# Designing an antibody against ribonuclease VapC

The target is VapC from Gemmatimonadota, a member of a family of RNA-cleaving toxins.

Target sequence: MIPAGTPILLDTNILIYLARGGAASERLEARFGLRSRPLTPWISVVTVGEMLAFAERNSWGRRRVDAMQQLISELVVVDIRTDAVLHAYAAVDTHMTRAGTRMDQQNDVWIAATASAMGAVLLTTDRDFDPLHPTHLKREWIDPQSLS

Starting antibody Fv: VH: QVQLQQSDAELVKPGASVKISCKASGYTFNNYQFHWVKQKPEQGLEWIGYIFLYNGFTKYNEKFKGKATLTADKSSSTAYMQLNSLTSEDSAVYFCKMRQLLYWGQGTTLTVSS VL: DIVMTQSQKFMSTSLGNRVSVTCKASQNVISPVAWFQQKPGQSPKTLIYSASKRYSGVPDRFTGSGSGTDFTLTINNVQSEDLAEYFCQQVYNSPYTFGGGTKLEIK

This is the structural model for those sequences.
């Protein structure tokens, strides 16, 4: 359980589950209270770009795109251009390089940097963040099978 | 401690407009929702809508669209609700609240009387 | 609109007793349900969010439970200061509707 005063940053896959609704969205709400928590969840601006690309690749109609954009409007979108995020990016990238590990996508480095810089717990279904936990960021890994 | 201070009670005539304010003090962040709630004597509570101070996004109860307009000023951490075309049905106590806070604003009593 | 029903308008009890206030949603709201206390002449005070989570500063004798459509606020060891009206609110889908309230009287 993530304390009520602790910010949560959502990765792109979690946001996709929320935008689609259904059982996965209901289970996320039951576990984390994302709609009812005192602090509004955060996303990186990188996640906004990924959501737009996802909607394009899956040929979402106007109604679904509008619903996605409304969901994003209810969240805090954190810019990557701040000094805190830029320095966190350098730290995350250096750690991954020194550990001999790589993330599959460069956007994951930005998402990790955003969570690290903001002191947020990253909520994710992706194991790629495991090498950073807990030293460079706190993350809550969610087994995708637990959402089905 | 963060507190919500609402503007003073109003006595107005039918057909007028009023603007009620809600100021958060002791607070430096702008990533919260200001919710507005109507309470009439001996009746329940009605959710009017919210404004997200961070980006100005608003969500309204459809019943109050056209009646209420929500705005905010980031620099003063103040939310506003304007009520238009007032009738006696608008006489109520209006509360603001932030999701993070235990306590609501103290309420603003609106009396619409000829 | 989702209707939140508190079937008991009034409840009466004695100090030290346990009381339960119920709230039923007209459709599945999962768990985003809040509980509020309003003492006579005062503004409301939030007690519970997400059906069962207490706000900081709320005594642990207040507990929330339930999911889906049926929700309960339980007050253990009722104190004289618990004289108030209690209402639920769903924050699952807009408009975020309130229950009609339950007035608790202390004998």

The site centers on a target loop, G33 to P41, flanked by helical E26 and E29 on one side and Q70 to V76 on the other. Numbering is sequential along each chain. Antibody residues are labelled heavy or light, and all others belong to the target.

All structures and binding effects are calculated in silico, not measured. Each candidate is made from and compared with the template, the best design so far.

## Heavy F52Q, heavy Y54I and light I30Y

What happens when these three contact residues change? Predicted binding is much weaker, and the template stays. Heavy F52 lay against T40, E74 and L75, heavy Y54 against V76, and light I30 against E26. The candidate cannot be placed reliably, so its contacts offer no explanation.

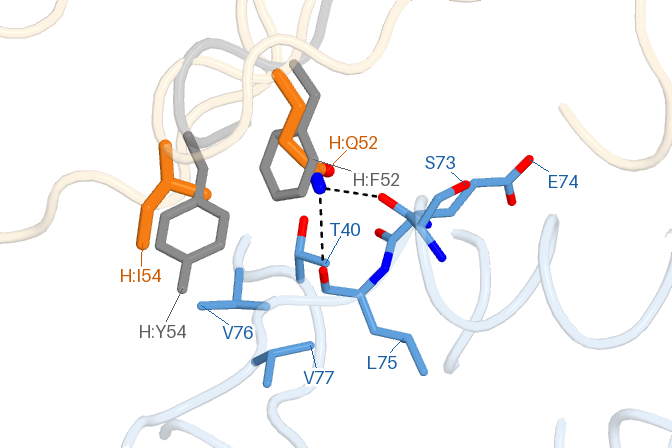
Heavy F52Q and Y54I near T40 and S73 to V77, with old side chains gray, new ones orange and target residues blue. Each close-up shows one of several predicted models, with close polar atoms joined by dashes; the text follows the consensus of the predictions, so the two can differ.

## Heavy Q100Y and light Y49W

How do larger aromatic side chains fare beside P38? The calculation shows no real preference, so neither is kept. Heavy Y100 adds L39 to its P38 contact, and light W49 adds S36. Heavy R99 loses its hydrogen bond to the R37 backbone, perhaps offsetting those gains.

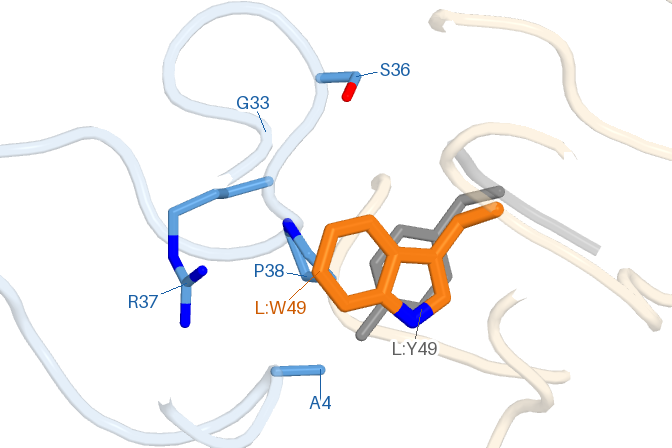
Light Y49W near A4, S36, R37 and P38.

## Light Y49R and S50T

What does this neighboring pair do? It underperforms in silico and is dropped. Light Y49 covered A4, R37 and P38, while light S50 hydrogen-bonded to S36. No dependable pose emerges, but arginine may be a poor neighbor for the positively charged R37.

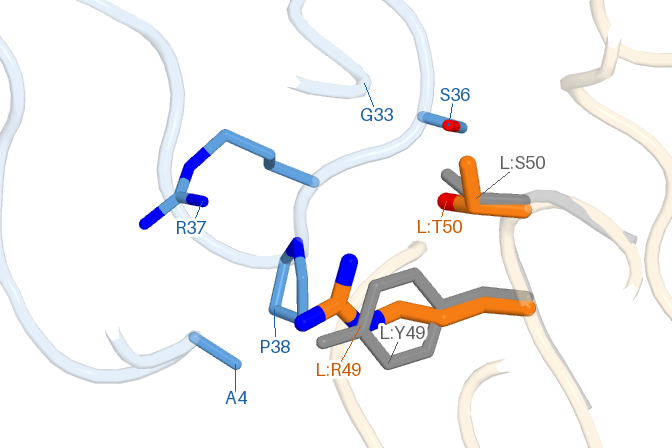
Light Y49R and S50T, overlaid on the template pose, near A4 and S36 to P38.

## Heavy N31D and F52M

What follows from an added acid and a flexible replacement for a ring? The modelled interaction gets stronger, and this becomes the template. Heavy D31 only grazes T40, W42 and V76, as asparagine did, and now L39 too. Heavy M52 keeps E74 but releases T40 and L75. These contacts do not explain the gain.

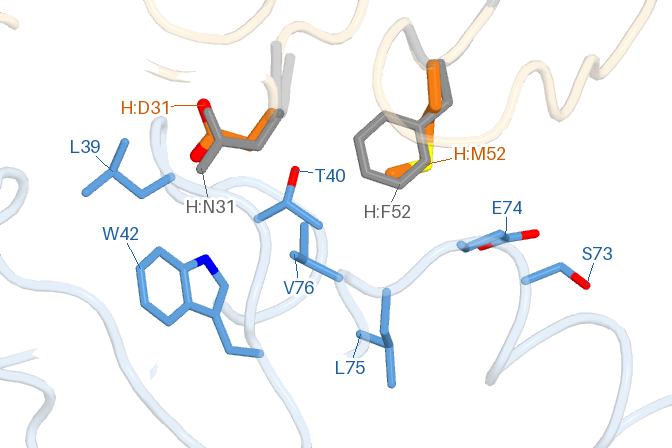
Heavy F52M and N31D near L39, T40, W42 and S73 to V76.

## Heavy Q100E and light P32A

How does an acid in CDR-H3 combine with alanine in CDR-L1? The pair outperforms in silico, and both are carried forward. Heavy E100 keeps its L39 contact and forms a backbone-to-backbone hydrogen bond with P38. Light A32 largely withdraws from E29, which light I30 and Y92 now meet. Removing proline may let the loops settle differently.

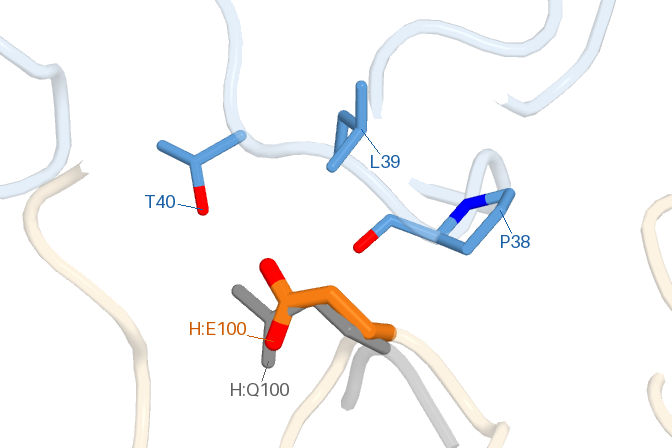
Heavy Q100E near P38, L39 and T40.

## Heavy M52N, heavy E100Q and light S31T

What about three neutral polar replacements? They are disfavored by the calculation and discarded. Heavy N52 gives up methionine's contact with E74, and heavy Q100 lacks the P38 backbone bond. Light T31, like serine, only skims the target. Either loss could contribute.

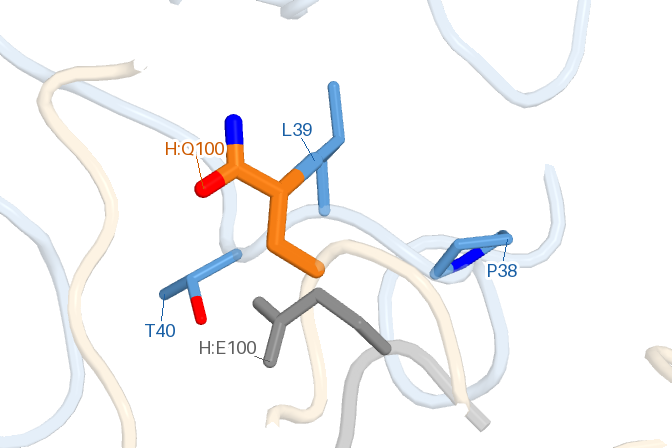
Heavy E100Q near P38, L39 and T40.

## Light Y49R and Y55F

What if both tyrosines beside P38 change? Predicted binding is far weaker, leaving the template unchanged. Both rings rested on the proline, a common favorable pairing, and the candidate has no trustworthy pose. Light Y49R is shared with an earlier setback, making it a suspect, though it is never tested alone.

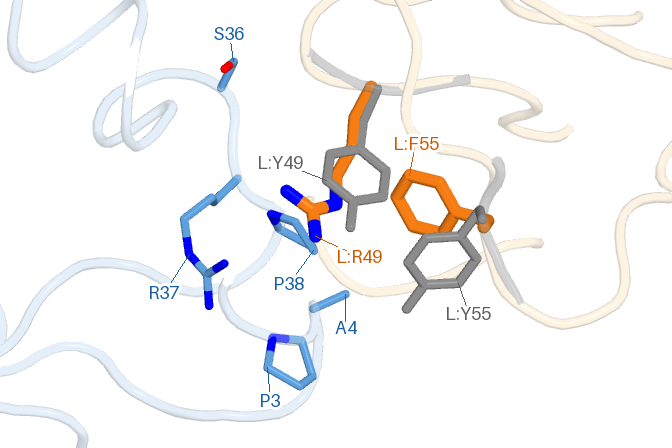
Light Y49R and Y55F, overlaid on the template pose, near P3, A4 and S36 to P38.

## Light A32E and Y92T

How do these mutations near E29 perform? They underperform badly in silico and are set aside. Light A32 sat loosely by E29 and S36, while light Y92 lay against E29 and R35. The new pose is uncertain, but glutamate could repel E29, and threonine offers much less surface than tyrosine.

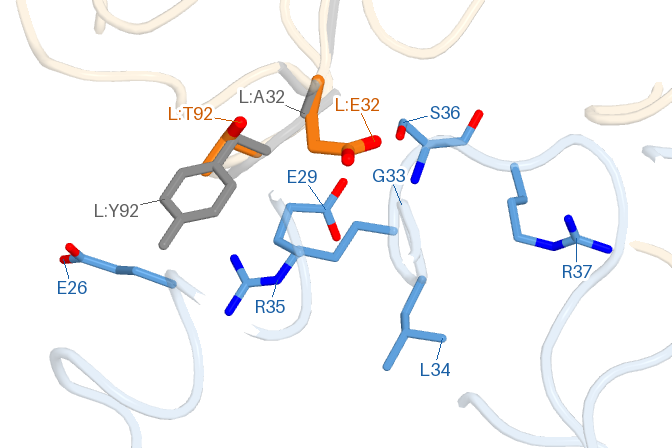
Light Y92T and A32E, overlaid on the template pose, near E26, E29, R35 and S36.

## Heavy N30R and Q33H

What do larger side chains bring to CDR-H1? The calculation strongly disfavors them, and the template stands. Heavy R30 loses a faint W42 contact. Heavy H33 meets E74 and bonds to the S73 backbone, but heavy N55 loses its own bond there, and heavy F57 leaves Q70 and E74. The new contacts seem to displace more useful ones.

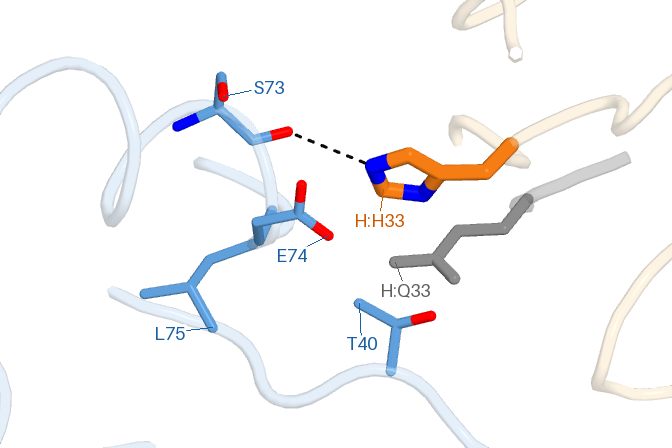
Heavy Q33H near T40, S73, E74 and L75.

## Heavy Y54N

What is the effect of this mutation alone? Predicted binding is stronger, giving a new template. Heavy Y54 no longer has a consistent target contact, and asparagine makes none either. Elsewhere, heavy R99 gains a hydrogen bond to the L39 backbone, so the benefit is probably indirect.

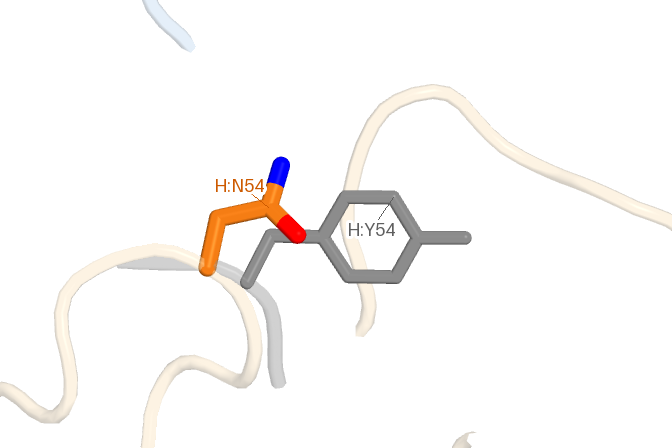
Heavy Y54N, with no target residue close enough to draw.

## Heavy F57L and light S31D

How do leucine and aspartate fare here? The modelled interaction gets much weaker, and neither is retained. Heavy F57 spanned Q70, S73 and E74, whereas light S31 only brushed S36. Without a reliable pose the cause is unclear, although leucine may not replace the ring's flat surface.

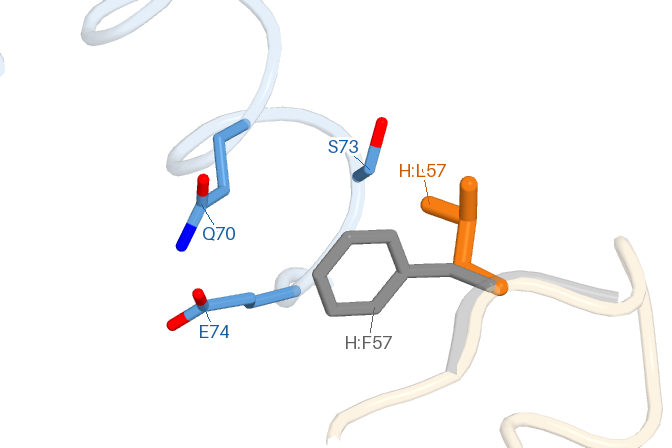
Heavy F57L, overlaid on the template pose, near Q70, S73 and E74.

## Light A32P and V91I

What happens when proline returns alongside isoleucine? The candidate underperforms by a wide margin in silico and is dropped. Light P32 reaches E29 and R35, but light I91 loosens valine's contact with S36. Light I30 leaves E29 and A30, and heavy R99 loses its L39 bond. The added bulk may shift the fit.

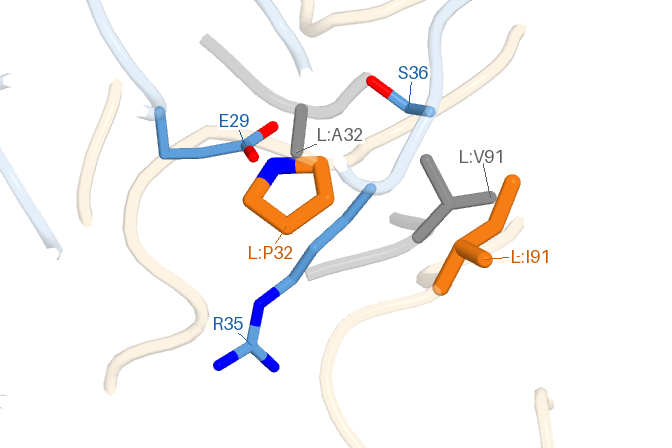
Light A32P and V91I near E29, R35 and S36.

## Heavy F57N, light S31L and light Y92F

How does this trio compare? Predicted binding is far weaker, so the template remains. Heavy N57 keeps S73 but loses Q70 and E74. Light L31 gains A30, while light F92 keeps R35 but loses E29. Heavy R99 also loses its P38 contact and L39 bond, suggesting disruption across the site.

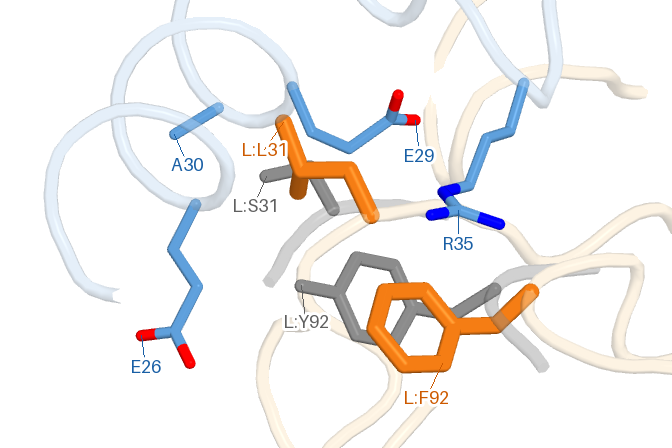
Light Y92F and S31L near E26, E29, A30 and R35.

## Heavy E100Q, heavy L102T and light A32P

What do two reversions and a threonine produce? The modelled interaction gets weaker, and all are discarded. Heavy Q100 still meets L39, but heavy T102 loses leucine's nonpolar contact with P38. Light P32 regains E29 as light I30 and Y92 lose it. The bond from heavy R99 to L39 disappears again, which may contribute.

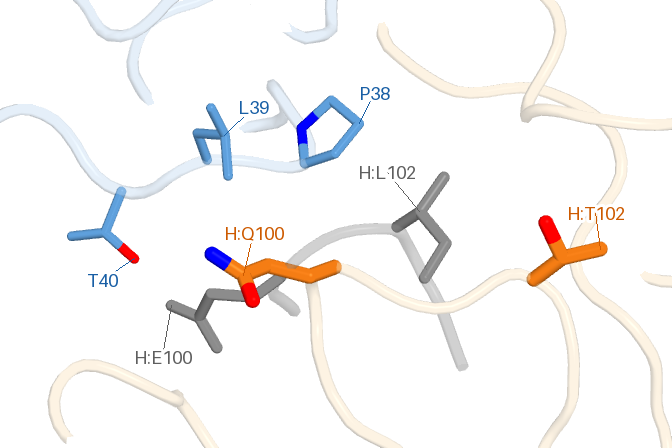
Heavy E100Q and L102T near P38, L39 and T40.

## Heavy N30V, heavy E100W and light Y92W

What about a valine and two tryptophans? They are favored by the calculation and become the template. Heavy V30 sheds asparagine's faint contacts. Heavy W100 trades L39 for S36 and P38 and bonds to the R35 backbone. Light W92 keeps E29 and R35 and extends to E26. Heavy D31 now hydrogen-bonds to T40's side chain and backbone. Tryptophan's broad ring plausibly helps, but no mutation can be credited individually.

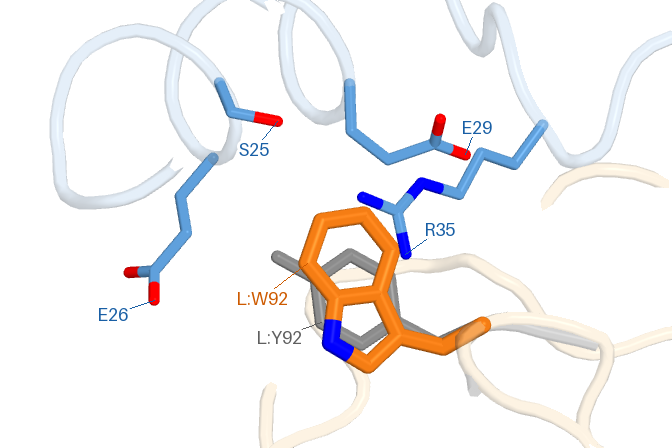
Light Y92W near S25, E26, E29 and R35.

## Heavy D31L, heavy W100Q and light W92Y

What results from leucine plus two starting residues? Predicted binding is much weaker, and the template is kept. Heavy L31 cannot supply aspartate's side-chain hydrogen bonding and leaves L39 and T40. Heavy Q100 retains only P38, light Y92 no longer reaches E26, and heavy R99 loses its L39 bond. The losses probably add up.

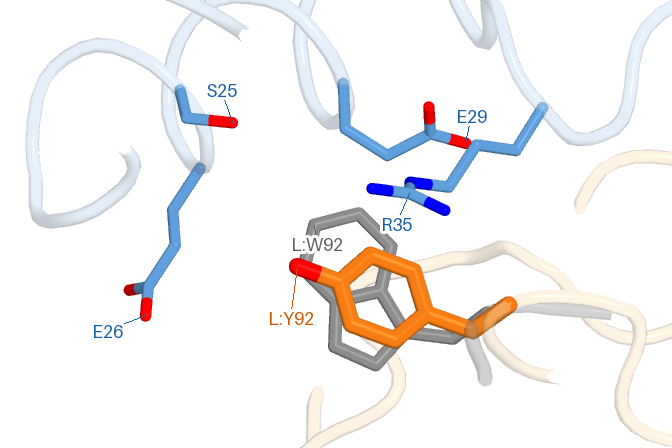
Light W92Y near S25, E26, E29 and R35.

## What this target wants from a binder

The best design carries heavy N30V, N31D, F52M, Y54N and Q100W with light P32A and Y92W. It far outperforms the start in silico, and its interface is confidently modelled.

Final sequence: VH: QVQLQQSDAELVKPGASVKISCKASGYTFVDYQFHWVKQKPEQGLEWIGYIMLNNGFTKYNEKFKGKATLTADKSSSTAYMQLNSLTSEDSAVYFCKMRWLLYWGQGTTLTVSS VL: DIVMTQSQKFMSTSLGNRVSVTCKASQNVISAVAWFQQKPGQSPKTLIYSASKRYSGVPDRFTGSGSGTDFTLTINNVQSEDLAEYFCQQVWNSPYTFGGGTKLEIK

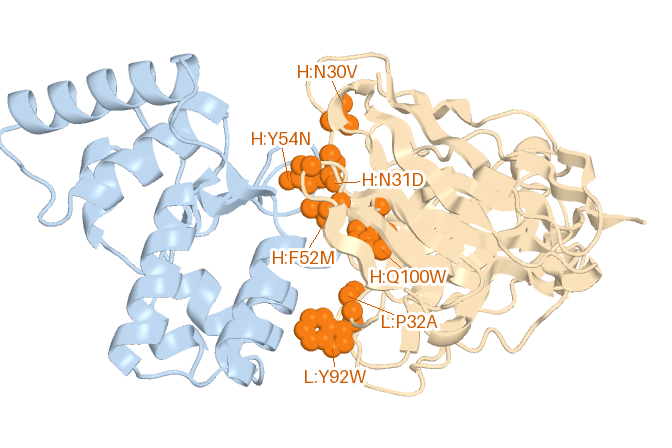
The final complex, with the target pale blue, the antibody pale orange and side chains differing from the start as orange spheres.

The predictions favor hydrogen bonding to the central loop. Heavy R99 engages its backbone from L34 to L39, heavy D31 provides an acceptor for T40, and light S50 offers a small polar partner for S36. Around P38 they favor rings and nonpolar side chains, including heavy W100 and L101 and light Y49 and Y55.

On one flank, the preferred design places light W92 across E26, E29 and R35, with small residues at light 32 and 91. On the other, aromatic heavy F57 covers Q70, S73 and E74, while heavy K59 forms a salt bridge with E74. Heavy 54 needs no ring in this setting.

The calculation tends to disfavor candidates with arginine at light 49, bulk at light 32 or 91, no ring at heavy 57, or a broken bond between heavy R99 and L39. Because these changes came in combinations, they are cautions rather than isolated effects.